The target is RPABC1, a subunit shared by the DNA-directed RNA polymerases I, II and III of animals.

Target sequence: MNDEAECKKLWRVRCTIMQMCHDRGYIVTQKELEETFEEFKEKFGDKPSEKQPARSDLNVLVAHKDDATDLFVFFLDEDKAGTKDIRTIFRQMQEKNVFKAIIVLKNTITPQAKCIVAEMAPKYTVEYFHDLELLINVTDHELVPEHVLMKPEEQTELLNRYKMKENELMRILANDPVARYYGLKKGQVVKIIRKSETAGRYITYRLVV

Its binding site combines helices, strand residues and loops, and is met by two helices of a 78-residue minibinder.

Starting binder: ARIKQIELQQAIDESQDRLAFLNLLLRIVRRELRDVSRTDKDRDEYTFLEEIERQIEKRIRKTERDIERLIRQIRSLA

Predicted starting complex, target first:
Amino acid sequence: MNDEAECKKLWRVRCTIMQMCHDRGYIVTQKELEETFEEFKEKFGDKPSEKQPARSDLNVLVAHKDDATDLFVFFLDEDKAGTKDIRTIFRQMQEKNVFKAIIVLKNTITPQAKCIVAEMAPKYTVEYFHDLELLINVTDHELVPEHVLMKPEEQTELLNRYKMKENELMRILANDPVARYYGLKKGQVVKIIRKSETAGRYITYRLVV
Amino acid sequence: ARIKQIELQQAIDESQDRLAFLNLLLRIVRRELRDVSRTDKDRDEYTFLEEIERQIEKRIRKTERDIERLIRQIRSLA
Repeated sequence: MNDEAECKKLWRVRCTIMQMCHDRGYIVTQKELEETFEEFKEKFGDKPSEKQPARSDLNVLVAHKDDATDLFVFFLDEDKAGTKDIRTIFRQMQEKNVFKAIIVLKNTITPQAKCIVAEMAPKYTVEYFHDLELLINVTDHELVPEHVLMKPEEQTELLNRYKMKENELMRILANDPVARYYGLKKGQVVKIIRKSETAGRYITYRLVV
Repeated sequence: ARIKQIELQQAIDESQDRLAFLNLLLRIVRRELRDVSRTDKDRDEYTFLEEIERQIEKRIRKTERDIERLIRQIRSLA
């Protein structure tokens, strides 16, 4: 892939990351959400083969609007993320008192590196996405309805109102692409809002499993 | 042995989920390619989308091979 195509790929991936952060409730400016390809090249460079930008130049740190908790997004330079790379990320998170991160992978992550991430849970929450998974924001696709994470109190009210148990809800896998986009965890409930040609809108609920 | 079976089954499940996501991405990219081709206005966008289509197809084939390999490994433990 030449520098122009690689640069455009990086731009699209970072655009999806900024949209994802915004949709998860993190503070992202309108200018950051609407960054054009030309603006991206002016800010970061147009020669990724010469590390202008390096992937790590694209890193993002954002605060959540509700509780000011931070999310760190790391764009790894290495093709294969190993244990050394993951330990470096955790060191950076510890230095900034950040407990949530997303790692944007160029290629793969080793099983040993995944193991380290799992061992640091639940204090540290780390998610992974490959570049290709972020080239297009799948939640903007017309076939994907709106998903809204329910707060625990709203979830309790829903179950009480309909006299239902959690296991009586329809389900969505935690590994579903939309569940991953929103960072949903097992036990959470997502409200799905669909447009109906006859009723205007209808709402369904799914338990993350 | 039982721990290895669980780890292999988890790897299979993860690879199947990745494959489903890649197929969704491929459908979306192919639709965008058809839309750009119909208008015939942006050669650079068409070329970029073709390259992305190739990368997705390559990753799909790799993921399919990984799933086949993992299935053989878990069956060899039975």

On the target, nonpolar L132, L135, I136, V138 and P177 lie among charged residues such as K8, K9, R12, K114, E133 and E142. All structures and binding effects here are computed estimates that only experiments could confirm. Each variant is made from, and compared with, the incumbent, meaning the best design so far.

Variant 1. Binder I28, in helix 1, rests against target I136 and H141. Does I28T disrupt the binder's association with the target?

Result: Yes, association is predicted to be disrupted, and the binder cannot be placed reliably. Threonine is smaller and more polar, so it probably gives up nonpolar contact that the starting design depends on.

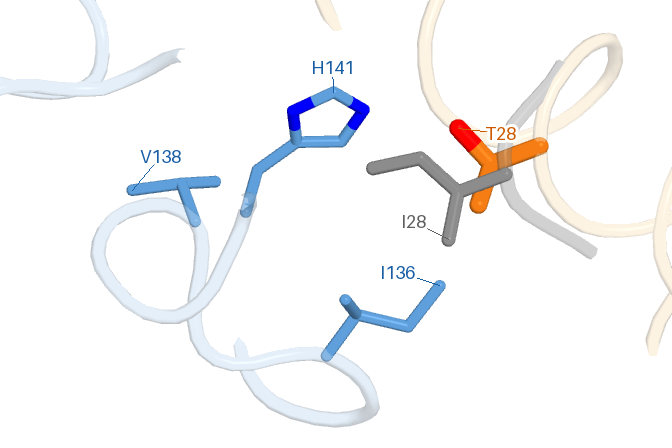
I28T is shown with the old side chain in gray, the new one in orange, and target I136, V138 and H141 in blue. Throughout, dashed lines are the polar contacts of just the one model drawn; the text counts only contacts that most of the models share.

Variant 2. In binder helix 1, F21 lies against target E133, V138 and P177, I28 meets target I136 and H141, and R31 forms a salt bridge with target E142. Is F21M + I28T + R31K an improvement over the incumbent?

Result: No, it is a predicted step backward, with no dependable model of the complex. I28T is already unfavorable alone in this background and may be explanation enough.

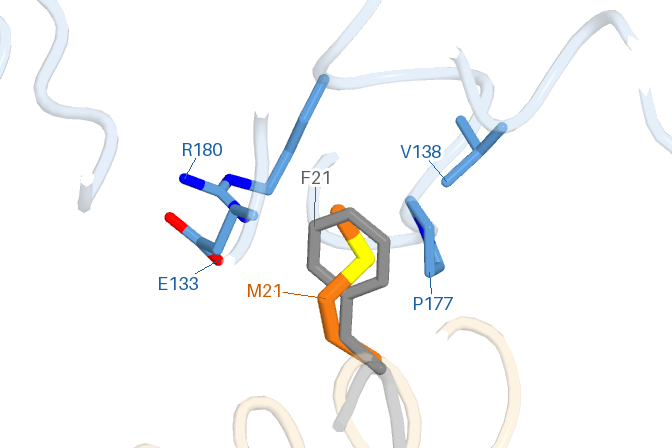
F21M is shown beside target E133, V138, P177 and R180.

Variant 3. I28Q puts an amide where the binder's isoleucine meets target I136 and H141. Does it make this a weaker binder?

Result: Yes, a weaker one is expected, and its position on the target is uncertain. Polar glutamine is plausibly a poor partner for the hydrocarbon side chain of target I136.

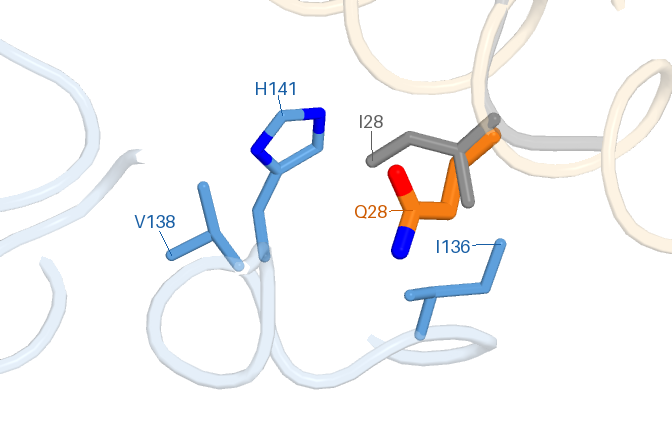
I28Q is shown beside target I136, V138 and H141.

Variant 4. F21M alone exchanges the binder's ring against target E133, V138 and P177 for a flexible chain. Does it disrupt association?

Result: No, predicted association is essentially unaffected, and the incumbent stays. Binder M21 loses target V138 but keeps E133 and P177, suggesting that this nonpolar position need not be aromatic.

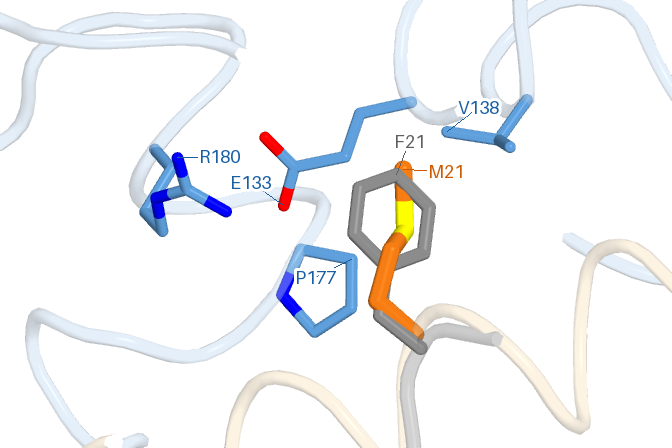
F21M appears with target E133, V138, P177 and R180.

Variant 5. Binder L24, in helix 1, grazes target V138. In helix 2, E45 forms salt bridges with target K8 and R12, while F48 lies across target A5, K8, K9 and R12. Is L24F + E45V + F48Y an improvement?

Result: No, it is computed to be a step backward, without a trustworthy binding geometry. Valine cannot form salt bridges, and the larger side chains may crowd the interface, but these effects cannot be separated.

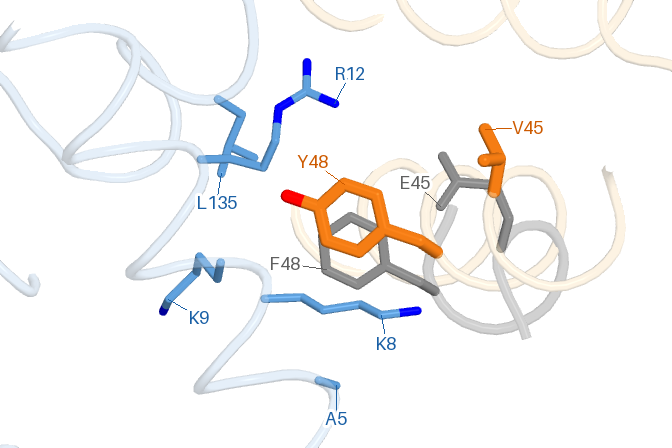
F48Y and E45V are shown with target A5, K8, K9, R12 and L135.

Variant 6. Binder Q55, in helix 2, hydrogen-bonds to target K9. Does Q55W make the binder weaker?

Result: Yes, predicted binding is weaker, and no clear bound arrangement emerges. Tryptophan lacks an oxygen to accept lysine's hydrogen bond and may also be too bulky here.

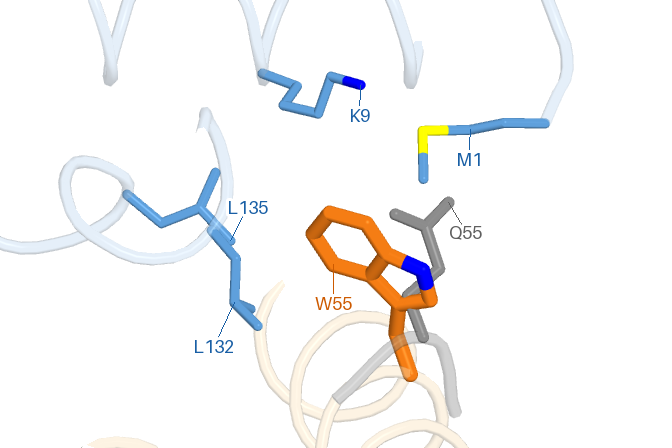
Q55W is shown with target M1, K9, L132 and L135.

Variant 7. Along binder helix 1, F21 contacts target E133, V138 and P177, L25 leans on target E133, and V29 brushes target I136. Does F21W + L25F + V29S disrupt association?

Result: Yes, disruption is predicted, and the new contacts cannot be trusted. Enlarging two side chains a turn apart may hold the helix off the target, although serine could also weaken the helix itself.

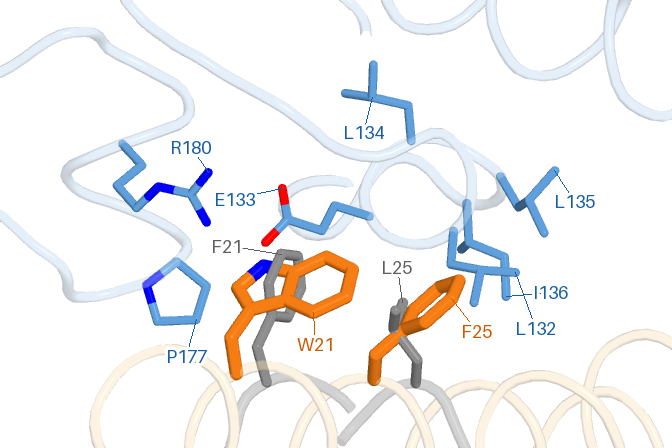
F21W and L25F appear with target L132, E133, I136 and P177, among others.

Variant 8. Binder E32, in helix 1, lightly touches target R12 and I136. In helix 2, E45 pairs with target K8 and R12, and I56 grazes target L132. Is E32R + E45K + I56T an improvement?

Result: No, it is a modelled step backward, with the binder's placement in doubt. Both charge reversals put positive side chains near target R12, so repulsion is a likely contributor.

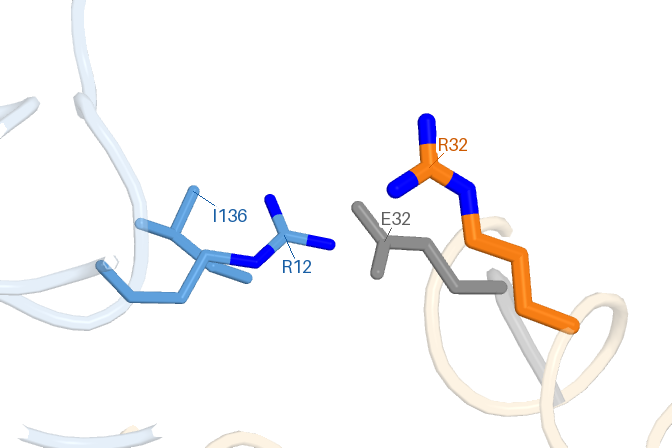
E32R is shown beside target R12 and I136.

Variant 9. Binder D17, in helix 1, sits against target N175 and hydrogen-bonds to it. Does D17G make this a weaker binder?

Result: No, a stronger one is predicted, and it becomes the incumbent. G17 only skims target N175 and R180, but binder D13 gains a backbone hydrogen bond to N175, and binder L25 reaches target I136. Removing the side chain may let the helix settle more closely, outweighing glycine's usual cost to helix stability.

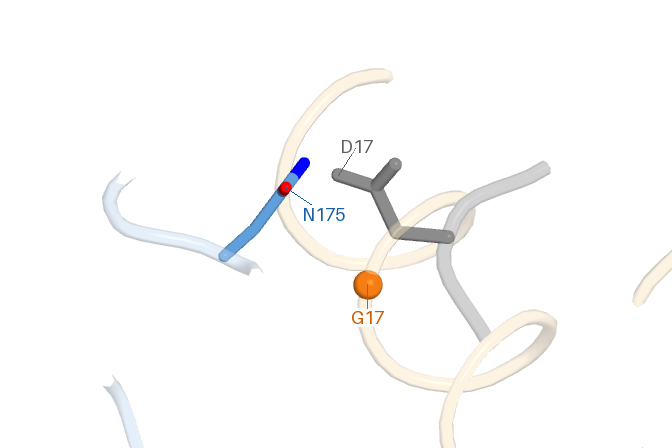
D17G is shown beside target N175.

Variant 10. Binder D13, in helix 1, has a backbone hydrogen bond with target N175. Does D13N disrupt association?

Result: No, computed association is about the same, and the replacement is not kept. The bond persists, as suits an interaction made through backbone. Binder R18 also comes near the like-charged target K114.

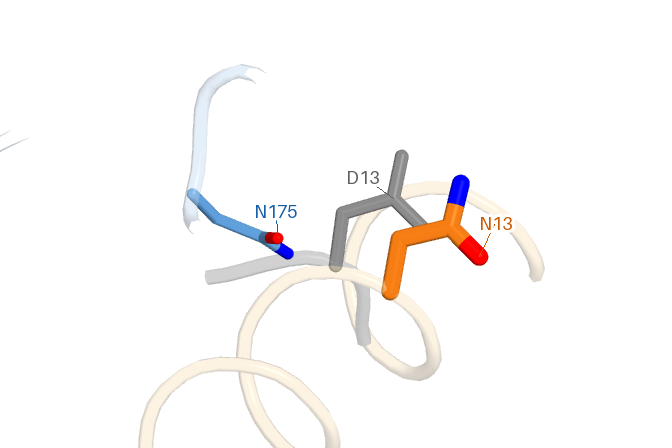
D13N is shown beside target N175.

Variant 11. In binder helix 1, E7 grazes target C115, R18 has marginal contact with target H130, E133 and R180, and F21 covers target E133, V138 and P177. Is E7M + R18Q + F21M an improvement?

Result: Yes, a large predicted improvement, and all three join D17G in the incumbent. M7 still only grazes target C115, Q18 settles against target E133, and M21 keeps the ring's partners. Binder L22 and I56 now both engage target L132. Losing arginine may ease repulsion from target K114 and R180, while flexible methionine may permit a closer fit. F21M alone is neutral in the starting design, however, and no single replacement can be credited.

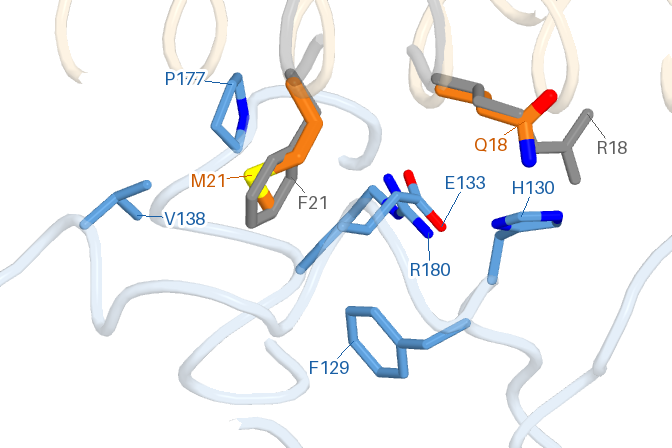
F21M and R18Q appear with target F129, H130, E133, V138, P177 and R180.

Variant 12. Binder D13 has its backbone bond with target N175, neighboring E14 forms a salt bridge with target K114, and binder F48 spans target A5, K8, K9 and R12. Does D13E + E14W + F48M weaken the binder?

Result: Yes, weaker binding is predicted. E13 keeps the backbone bond and W14 lies against target K114 and Y128, but M48 merely brushes target R12. Binder E32 gains a hydrogen bond to target H141, while binder L22, L25 and E45 lose target L132, I136 and K8, respectively. The lost salt bridges and ring probably outweigh the gains.

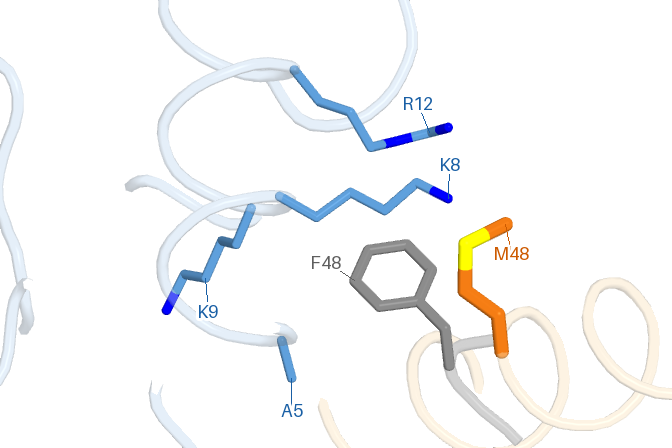
F48M is shown with target A5, K8, K9 and R12.

Variant 13. In the present incumbent, binder D13 retains its backbone bond with target N175. Does D13N disrupt association in this setting?

Result: No, predicted association is practically unaffected, and D13 stays. The bond survives again, suggesting that charge matters little here.

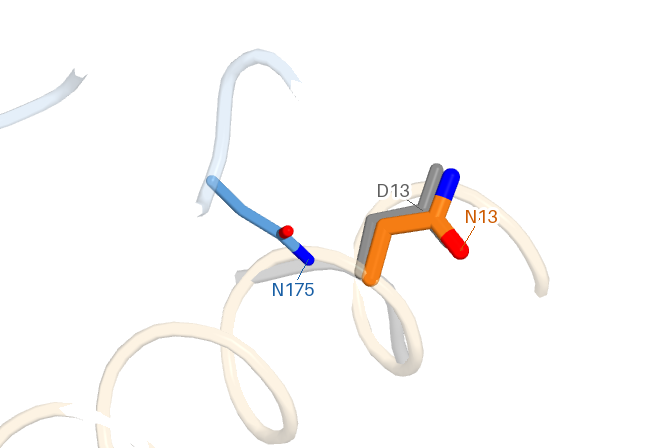
D13N appears next to target N175.

Variant 14. Binder I28 meets target I136 and H141, binder F48 covers target A5, K8, K9 and R12, and binder I56 rests on target L132. Is I28L + F48L + I56V an improvement?

Result: No, it is predicted to be a large step backward. L28 adds contact with target V138, but L48 retains only target K8, and V56 hardly reaches target L132. Reduced packing along helix 2 is a plausible cause, since a broad ring can cover the hydrocarbon stems of lysine and arginine better than leucine can.

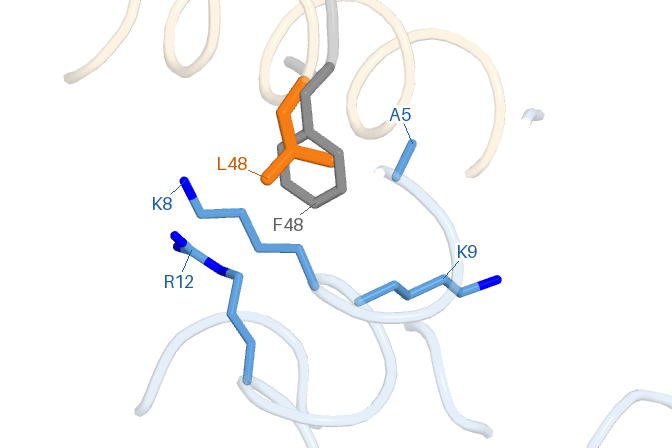
F48L is shown with target A5, K8, K9 and R12.

Variant 15. In binder helix 1, Q18 contacts target E133, L25 contacts target E133, I136 and V138, and I28 contacts target I136 and H141. Does Q18M + L25G + I28T make the binder weaker?

Result: No, computed binding is roughly unchanged, and the incumbent stays. M18 keeps target E133, G25 has little contact, and T28 holds only target I136. Binder L24 loses target V138, and binder R31 loses its salt bridge. However, binder V29 now presses on target I136 and binder E32 forms a salt bridge with target R12. These gains may explain why I28T is tolerated here, unlike in the starting design.

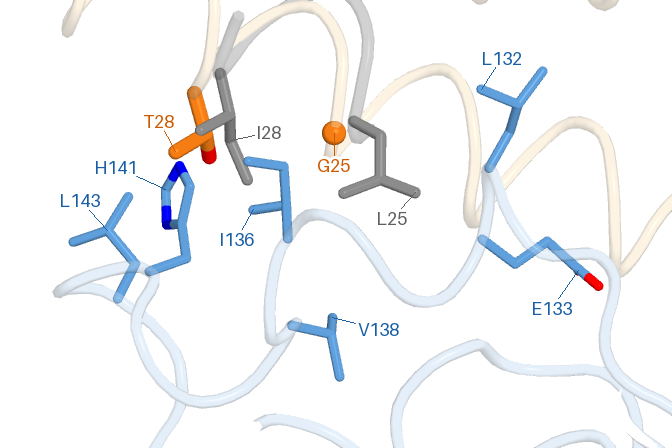
I28T and L25G appear with target L132, E133, I136, V138, H141 and L143.

Variant 16. In binder helix 1, M7 grazes target C115, A20 sits against target P177, and I28 meets target I136 and H141. Does M7Y + A20P + I28M disrupt association?

Result: Yes, severe disruption is predicted. Y7 makes no lasting contact, P20 keeps target P177, and M28 adds target V138. Binder E32 gains a salt bridge with target R12, but binder D13, Q18 and L22 lose target N175, E133 and L132, respectively. Proline lacks the backbone NH that a helix needs and may distort this stretch, though its effect is not isolated.

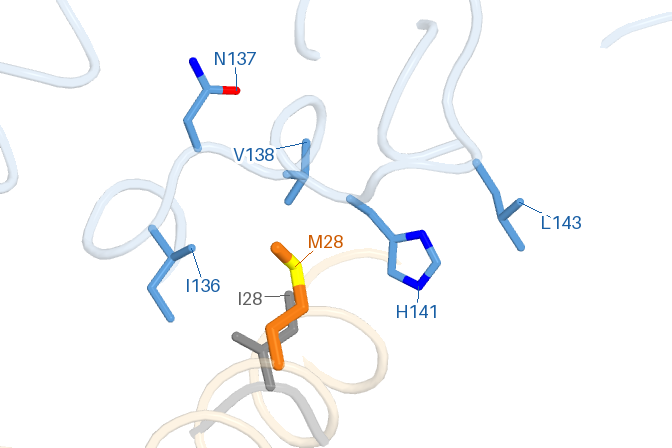
I28M is shown with target I136, N137, V138, H141 and L143.

The best design overall is variant 11, which carries E7M + D17G + R18Q + F21M. It is predicted to bind far better than the start, with a confidently modelled interface.

Final binder: ARIKQIMLQQAIDESQGQLAMLNLLLRIVRRELRDVSRTDKDRDEYTFLEEIERQIEKRIRKTERDIERLIRQIRSLA

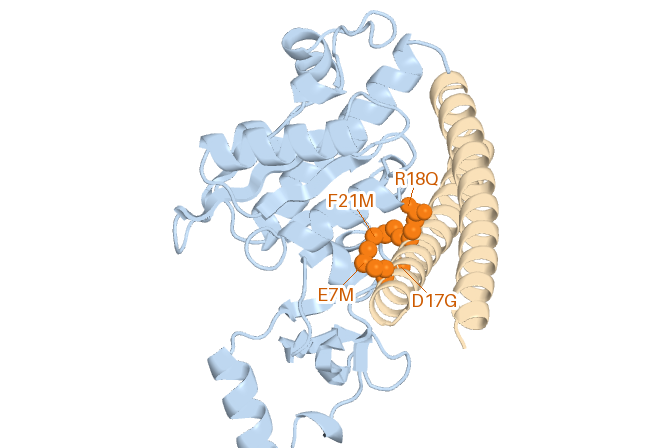
The final complex shows the target in pale blue, the binder in pale orange, and side chains that differ from the start as orange spheres.

For this target, the predictions favor a nonpolar face on binder helix 1, with A20, M21, L22, L24, L25 and I28 covering target L132, E133, I136, V138, H141 and P177. Binder position 21 accepts methionine or phenylalanine, and isoleucine is the safest choice at 28. Glycine is preferred to aspartate at 17, and a neutral side chain appears to suit 18. On helix 2, the predictions favor phenylalanine at 48, isoleucines at 52 and 56 against target L135 and L132, and glutamine at 55 to hydrogen-bond to target K9. Around this core, binder E14, R31 and E45 complement the charges of target K114, E142 and K8, while binder R59 hydrogen-bonds to target N107 and H130.

The predictions disfavor tryptophan at binder position 55 and an uncompensated polar residue at 28. Judging only from combined replacements, they also argue against giving up the ring at 48, placing positive charge near target K8 and R12, enlarging binder positions 21 and 25 together, and putting proline within helix 1.